# Side-chain swaps in a minibinder against SsrA-binding protein

The target was SsrA-binding protein from the Terrabacteria group, the partner of tmRNA in rescuing stalled ribosomes. The site combined strands, loops and short helical segments with a long helix near the C-terminus.

Target sequence: MKKIISQNKKARHDYNIEKTYETGIALTGTEIKSVRSRKVSIKESFARVKSGEVFLHNMNITPLHTGDLRTFEATRPRKLLLHKREIRHLIGKIQERGFTLIPISLYFKNSLVKVELGLGKGKKLHDKRRQIAKKTADREIERAIKDTQRGRS

Starting binder, 82 residues in three helices: SEEERRKRAAKLRDILQAIFHRMIYARSQADPLYKTQAGKAFIDRVENSLMPKINKIRQAIEEGRLDEAAELLLELSRELNQ

Backbone model:
């Protein structure tokens, strides 16, 4: 049975997902407890291949208690568990420019934590409204941030 | 009002997500499989400098420190253009 823990709904909006993989993830016992309590997010995370293994970077797991902050790394890289055949396919694809590995969802399956890993190509930042240089797009971001400041009291 | 603060926080989260994905897109263009020193340096900067800033901004938003989050977002956006 599949129980969703965390979703990256914007991943499908920002990327053209060619394929997804059901992966395991290597977690510590304390991290599993935090995940069961839903103190976890995949929204600012991505995966990369290093030395023939796949690691999920910047997945945020918050500890259940604050007393052990010195030994708990909230965003440490975590190994994803895939078949060797799947890893070889990913290595071949990520050599193509613009491909990235982005998590789609985090869920329980048969009491195990699983990551739905997406092989996606990022959508280009420009559209018809933003065919202007990157510098102009950055000014639009600055304006949006300043607008949030002006909207307070 | 709490509604205005909630709307500000949501807008700042949307901006953070946009910046994050711009950063990941830029990283995918500089993937170390292209084996340049400049590309490796950029990837190292993303992972060791910029990602901690993403996390700091996320935490500020979650804790309601929205003025701080906005300032940090602006700084991060400017750093991505260097």
């Amino acid at each position: 049975m599949k129980k969703i823990i965390s979703q990256n709904k914007k991943a499908r909006h920002d990327y053209n997902i060619e394929k997804t993989y059901e992966t395991g993830i290597a977690l510590t016992g304390t991290e599993i407890k935090s995940v069961r309590s839903r103190k976890v997010s995949i929204k600012e995370s991505f995966a990369r291949v290093k030395s023939g293994e796949v690691f999920l970077h910047n997945m945020n797991i918050t500890p259940l208690h604050t007393g052990d902050l010195r030994t708990f790394e909230a965003t440490r890289p975590r190994k994803l568990l895939l078949h060797k055949r799947e890893i070889r396919h990913l290595i071949g694809k990520i050599q193509e420019r613009g491909f990235t590995l982005i998590p789609i969802s985090l869920y329980f399956k048969n009491s195990l934590v699983k990551v739905e890993l997406g092989l996606g190509k990022g959508k280009k930042l420009h559209d018809k409204r933003r065919q202007i240089a990157k510098k102009t797009a950055d000014r639009e971001i600055e304006r949006a941030i300043k607008d949030t400041q002006r909207g307070r009291s | 009002s709490e509604e205005e603060r909630r709307k500000r926080a949501a807008k700042l989260r949307d901006i953070l997500q946009a910046i994050f994905h711009r950063m990941i897109y830029a990283r995918s263009q500089a993937d170390p499989l292209y084996k340049t020193q400049a590309g490796k340096a950029f990837i190292d900067r993303v992972e060791n400098s910029l990602m901690p800033k993403i996390n700091k901004i996320r935490q500020a938003i979650e804790e309601g420190r929205l003025d701080e989050a906005a300032e940090l977002l602006l700084e991060l956006s400017r750093e991505l253009n260097q």

All structures and binding effects described here were computed, not measured. Each variant was compared with its parent, the best design up to that point.

## 1. H21F, S28V and P32L

Together, H21F, S28V and P32L pushed predicted binding downward. In the parent's first helix, His21 lay against target Asp14 and Tyr15, Ser28 met target Gly98, and Pro32 had no lasting partner. The variant could not be placed reliably, leaving the cause unknown, and was discarded.

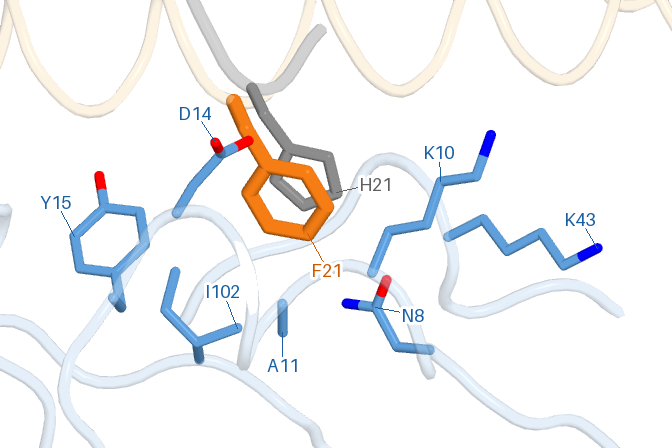
H21F is shown near target Asp14 and Tyr15, with the old side chain gray, the new one orange and target residues blue. The close-ups each come from a single predicted structure, whose polar contacts are dashed; the text follows the consensus of the predictions, so the two can differ.

## 2. A18T, H21F and Y25N

The variant carrying A18T, H21F and Y25N in helix 1 was predicted to bind more tightly than its parent. Thr18 hydrogen-bonded to target Lys10, where alanine had made no steady contact. Phe21 kept the histidine's partners and added target Lys10, Ala11 and Ile102, suggesting that a nonpolar ring suited this patch. Asn25 only grazed target Tyr15 and Gly122, whereas tyrosine had rested on the latter. Binder Arg13 also gained a hydrogen bond to target Ser41. No swap could be credited alone, particularly as H21F also featured in variant 1. All three were carried forward.

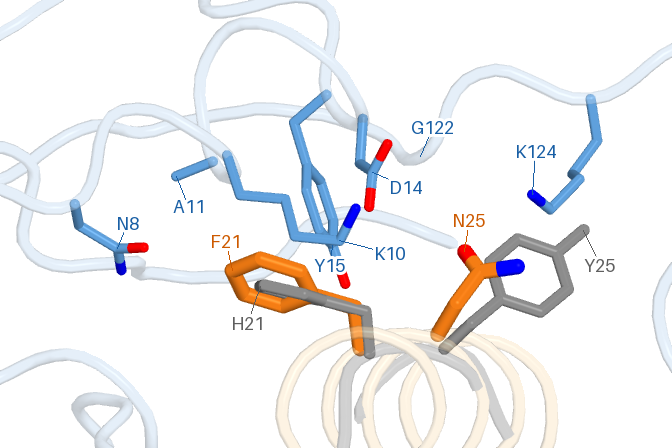
H21F and Y25N are shown with target Lys10, Ala11, Asp14, Tyr15 and Gly122.

## 3. R8E, I15V and S28T

With R8E, I15V and S28T in helix 1, the modelled binder held the target about as firmly. Glu8 stayed against target Thr148 without arginine's hydrogen bond to its backbone. Val15 met target Ile141 instead of Ala144 and Ile145, and helix 3 lost some packing. Thr28 traded a backbone hydrogen bond with target Gly98 for a bond to Thr100. Gains and losses may have cancelled, and the parent was retained.

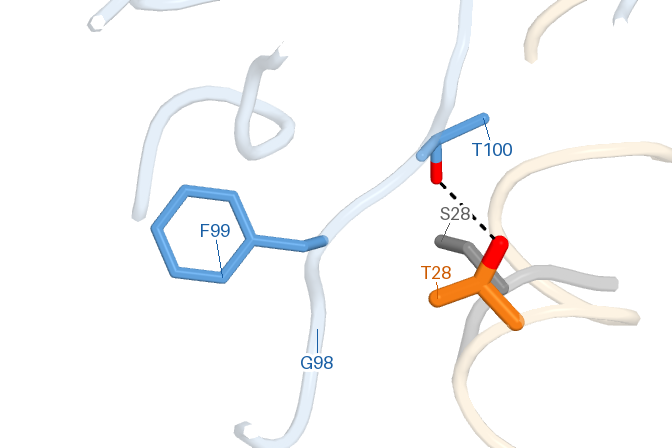
S28T is shown beside target Gly98, Phe99 and Thr100.

## 4. D31E

Predicted affinity after D31E stood above that of the parent. Neither acidic side chain made a persistent target contact from this helix 1 position, so the contacts did not explain the gain. The swap was kept.

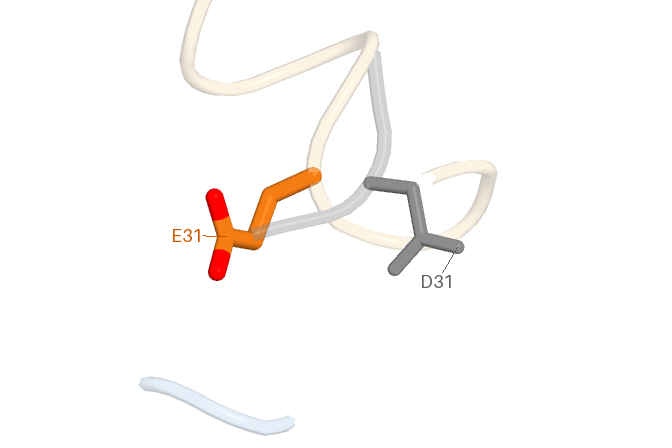
D31E is shown with no target residue close enough to draw.

## 5. R22K

R22K left predicted binding essentially unmoved. Lysine preserved the salt bridge from helix 1 to target Asp138, suggesting that either positive side chain could serve. Arginine's close approach to the like-charged target Lys134 disappeared, and binder Ser28 gained a backbone hydrogen bond with target Gly98, without evident benefit. The swap was not adopted.

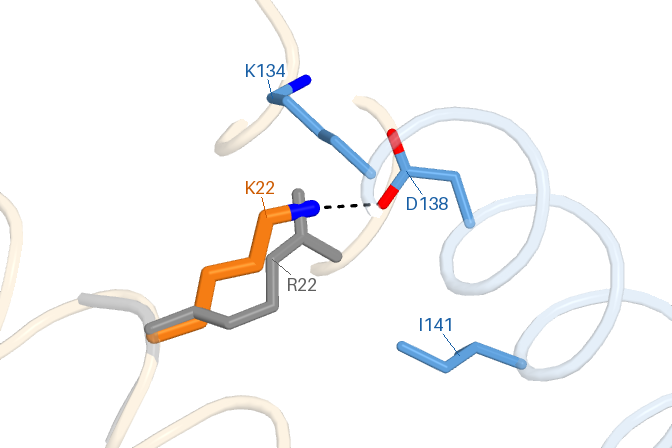
R22K is shown with target Lys134, Asp138 and Ile141.

## 6. N55T and E71L

The complex with the N55T and E71L variant was computed to be far weaker than the parent's. In helix 2, Asn55 had hydrogen-bonded to target Asn58, which the shorter threonine merely brushed. In helix 3, leucine could not replace the hydrogen bond from Glu71 to target Gln149. Packing against target Ile145, Thr148 and Gln149 also vanished, although binder Ile15 reached target Ile141. Either lost bond may have mattered, and both swaps were dropped.

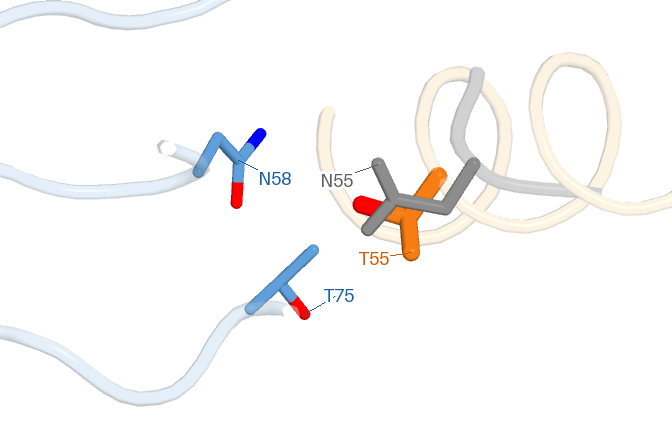
N55T is shown near target Asn58 and Thr75.

## 7. S28V and I54V

With S28V and I54V, the binder was predicted to hold the target more firmly. Val28 in helix 1 kept serine's contact with target Gly98 and extended to Thr100. Val54 in helix 2 rested against target Glu44, as isoleucine had. Added nonpolar packing at position 28 was a plausible cause, but S28V was never tested alone and had also appeared in the weaker variant 1. Both swaps were carried forward.

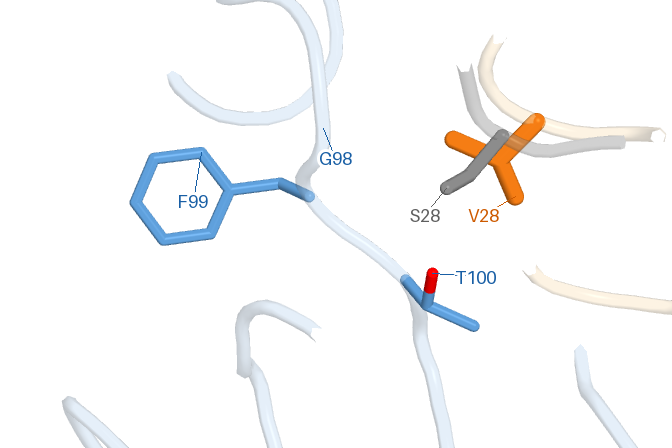
S28V is shown beside target Gly98, Phe99 and Thr100.

## 8. D14T, M51N and R58Y

Computed affinity after D14T, M51N and R58Y stood far below the parent's. Binder Asp14 in helix 1 had formed a salt bridge with target Lys10. In helix 2, Met51 had lain against target Phe46 and Asn58, and Arg58 had hydrogen-bonded to target Asn60. Removing charges or making position 51 polar could have been responsible, but no dependable arrangement emerged to distinguish them. The variant was discarded.

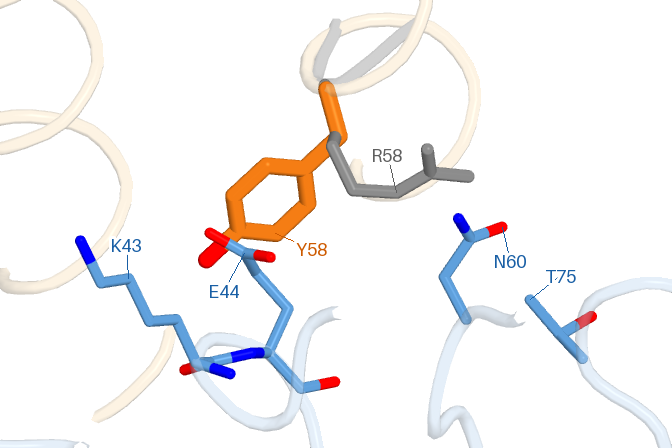
R58Y is laid onto the parent's pose, near target Glu44, Asn60 and Thr75.

## 9. K11Y, L12T and D14W

K11Y, L12T and D14W drove predicted binding sharply downward. In the parent's helix 1, Lys11 skimmed target Ala144 and Thr148, Leu12 rested on that threonine, and Asp14 paired with target Lys10. The variant's placement was uncertain, so crowding by the large rings and loss of the charge pair remained conjectures. None of the swaps was kept.

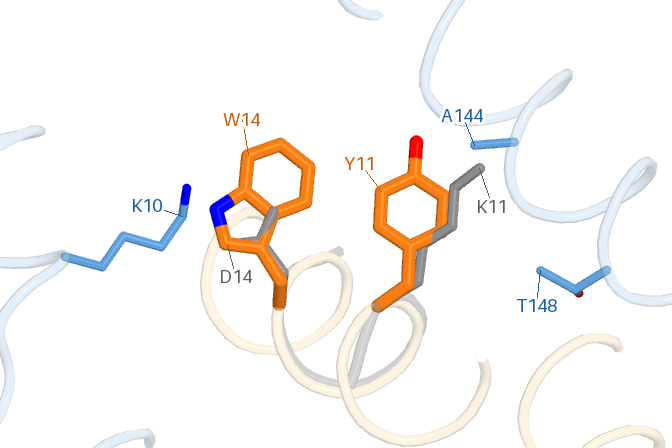
K11Y and D14W are laid onto the parent's pose, with target Lys10, Ala144 and Thr148.

## 10. R13K, Q17T and L74V

The R13K, Q17T and L74V variant was expected to bind far less tightly than its parent. In helix 1, Arg13 had bonded to target Ser41 and Glu44, and Gln17 to target Asn8 and the backbone of Lys43. Leu74 in helix 3 had covered target Glu142, Ile145 and Lys146. Each replacement was shorter and may have lacked the reach, though no reliable complex was available to confirm this. The parent was retained.

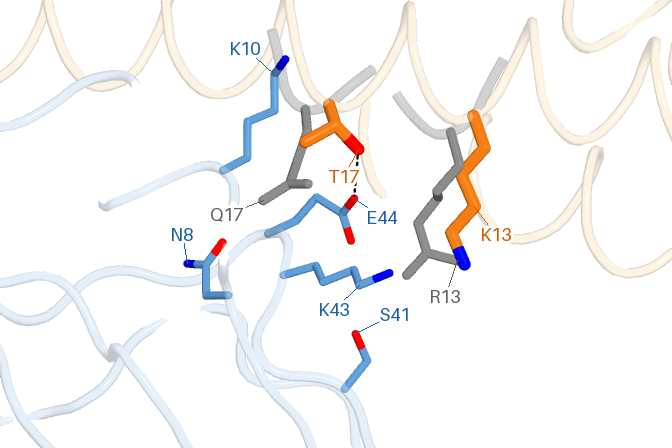
Q17T and R13K are shown with target Asn8, Ser41, Lys43 and Glu44.

## 11. R13Q

With R13Q, the modelled binder held the target about as firmly. Glutamine replaced arginine's salt bridge to target Glu44 with a hydrogen bond and gave up the bond to Ser41. A positive charge therefore seemed dispensable at this helix 1 position. The parent remained unchanged.

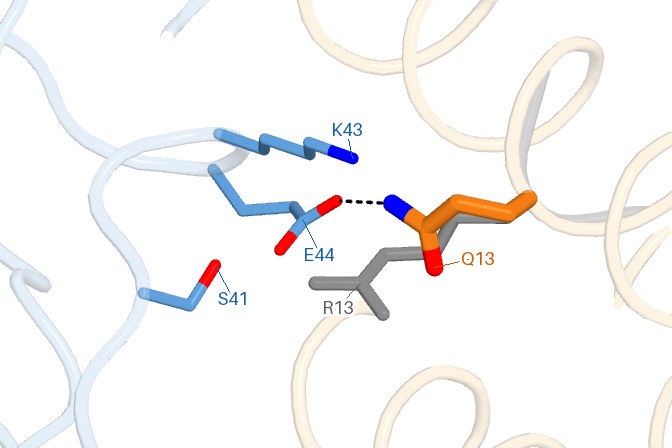
R13Q is shown near target Ser41, Lys43 and Glu44.

## 12. R22N and N25Y

Predicted affinity after R22N and N25Y in helix 1 stood far below the parent's. Asn22 lost arginine's salt bridge to target Asp138 and its packing against Ile141. Asn25 had by now settled against target Tyr15 with a hydrogen bond, whereas tyrosine lay on target Gly122 and Lys123, bonding to the latter's backbone. Since lysine had been tolerated at position 22, the missing charge was a likely contributor, though inseparable from N25Y. Both swaps were dropped.

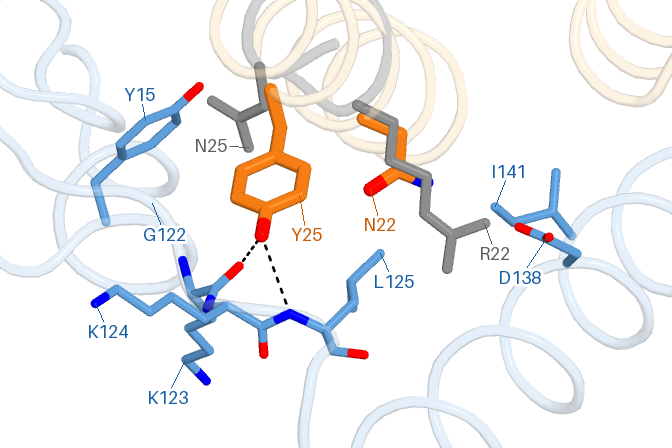
N25Y and R22N are shown with target Tyr15, Gly122, Lys123, Asp138 and Ile141.

## 13. E47Q, V54K and S77D

E47Q, V54K and S77D pushed computed binding steeply downward. In helix 2, Glu47 had formed a salt bridge with target Arg48, and Val54 had leaned on target Glu44. Ser77 in helix 3 had lightly touched target Ile141 and Glu142. A lost charge pair, an ill-fitting lysine or repulsion between acids could each have contributed, but the variant found no trustworthy placement. It was discarded.

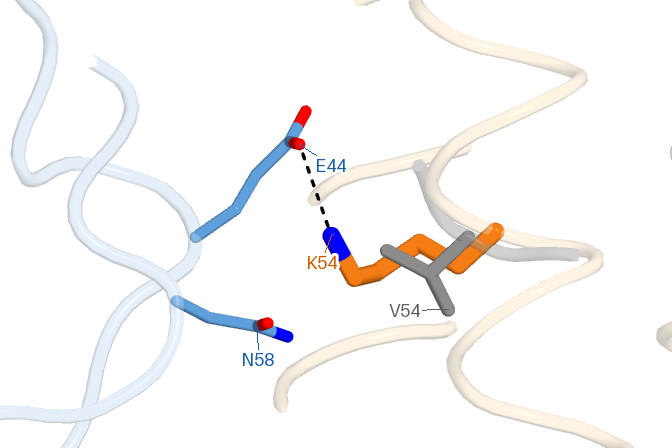
V54K is shown near target Glu44 and Asn58.

## 14. F21M, R22Y and E71L

The complex with the F21M, R22Y and E71L variant was predicted to be much weaker than the parent's. The helix 1 swaps removed the ring lying on target Lys10, Ala11, Asp14 and Tyr15, and the charge paired with target Asp138. Glu71 in helix 3 had only grazed target Gln149, although E71L also featured in the much weaker variant 6. The new contacts could not be established, and the parent was retained.

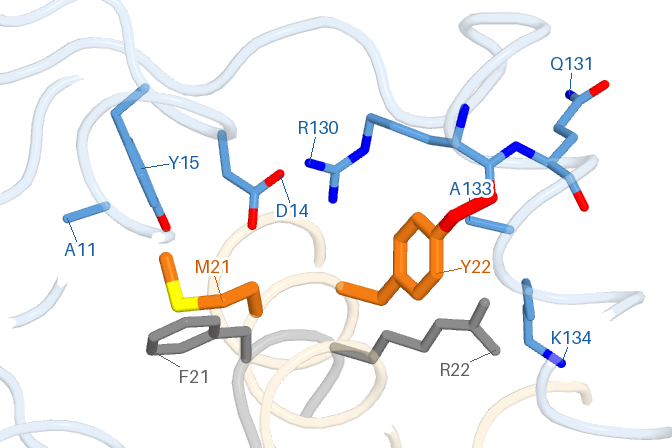
F21M and R22Y are shown with target Ala11, Asp14, Tyr15 and Lys134.

## 15. D14Q, M51D and R58H

With D14Q, M51D and R58H, the binder was predicted to hold the target far less firmly. As in variant 8, the swaps altered the partners of target Lys10, Phe46 and Asn60, and the binding geometry was unresolved. The repeated loss suggested that at least one of the original side chains was important, without identifying which. None of the swaps was kept.

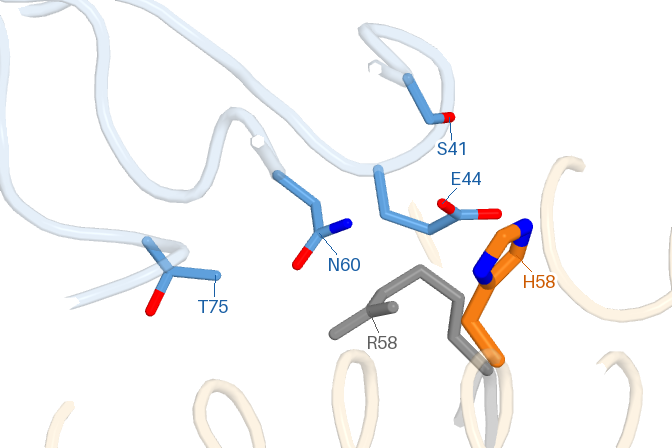
R58H is laid onto the parent's pose, near target Glu44, Asn60 and Thr75.

## 16. R13Q, R27Y and P32L

Modelled affinity after R13Q, R27Y and P32L in helix 1 stood above the parent's. Gln13 again hydrogen-bonded to target Glu44 in place of a salt bridge. Arg27 had pressed against the like-charged target Arg48, whereas neutral tyrosine lay against both Arg48 and Phe46. Leu32 brushed target Ile94 and Gly98, much as proline had brushed Arg97. With R13Q neutral alone, relieved repulsion and aromatic packing at position 27 offered the likeliest explanation, although P32L may have contributed. All three were carried forward.

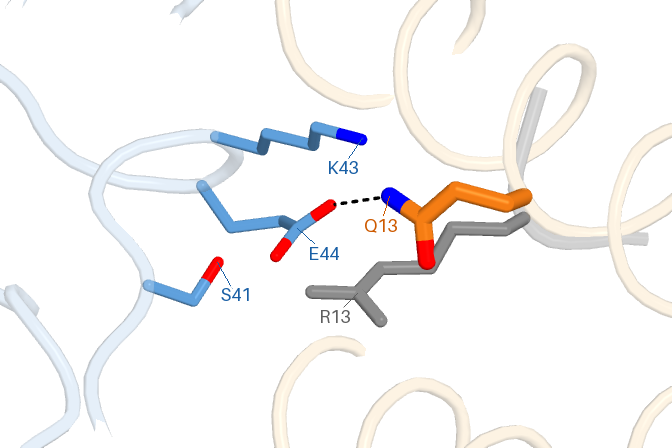
R13Q is shown with target Ser41, Lys43 and Glu44.

## 17. F21I

F21I sent predicted binding sharply downward. Isoleucine in helix 1 still met target Lys10, Asp14 and Tyr15 but no longer reached Ala11. This isolated swap suggested that the patch needed phenylalanine's size and flat shape as well as its hydrophobicity. Phe21 was retained.

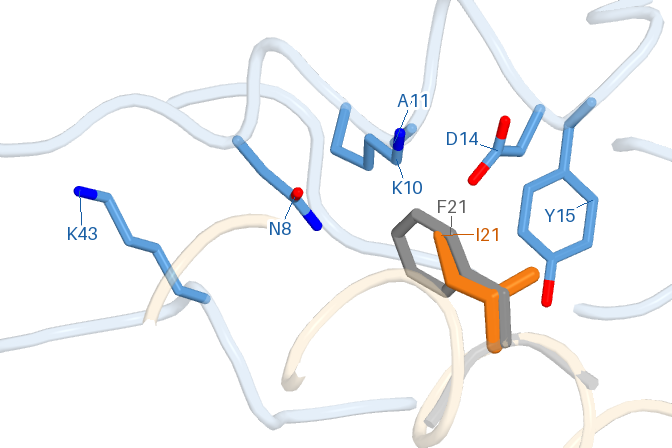
F21I is shown with target Lys10, Ala11, Asp14 and Tyr15.

## The resulting design

Variant 16 was the best overall and was predicted to bind far better than the starting binder. It carried R13Q, A18T, H21F, Y25N, R27Y, S28V, D31E, P32L and I54V.

Final binder: SEEERRKRAAKLQDILQTIFFRMINAYVQAELLYKTQAGKAFIDRVENSLMPKVNKIRQAIEEGRLDEAAELLLELSRELNQ

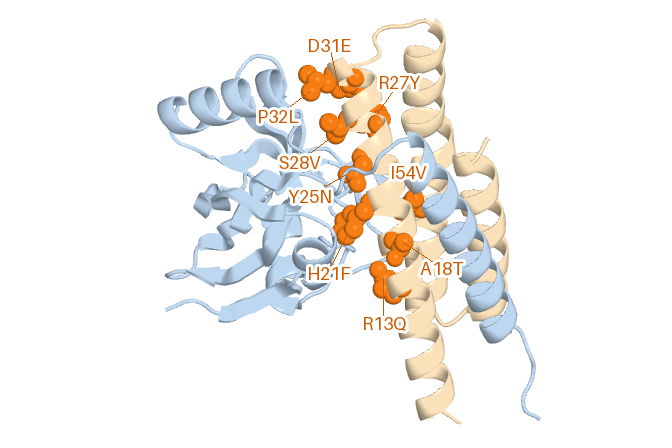
The whole final complex is shown with the target pale blue, the binder pale orange and side chains differing from the start as orange spheres.

## What the predictions favored

Helix 1 carried most of the interface. The clearest preference was for phenylalanine at position 21, against target Lys10, Ala11, Asp14 and Tyr15. The predictions also favored a positive residue at 22, facing target Asp138, and glutamate over aspartate at 31, which paired with target Arg48 in the final model. Grouped swaps supported small hydrogen-bonding residues at 18 and 25, tyrosine at 27 and valine at 28. Position 13 accepted arginine or glutamine.

Less directly, the predictions favored preserving the polar links from binder Asp14, Gln17, Asn55 and Arg58 to target Lys10, Asn8, Asn58 and Asn60, respectively, along with nonpolar binder residues at 51 and 54, and at 12 and 74 against the target's long helix. They argued against replacing the ring at 21 and, on the evidence of combined swaps, against neutralizing positions 14 and 22, shortening the polar links, placing leucine at 71 or putting polar residues into those nonpolar positions.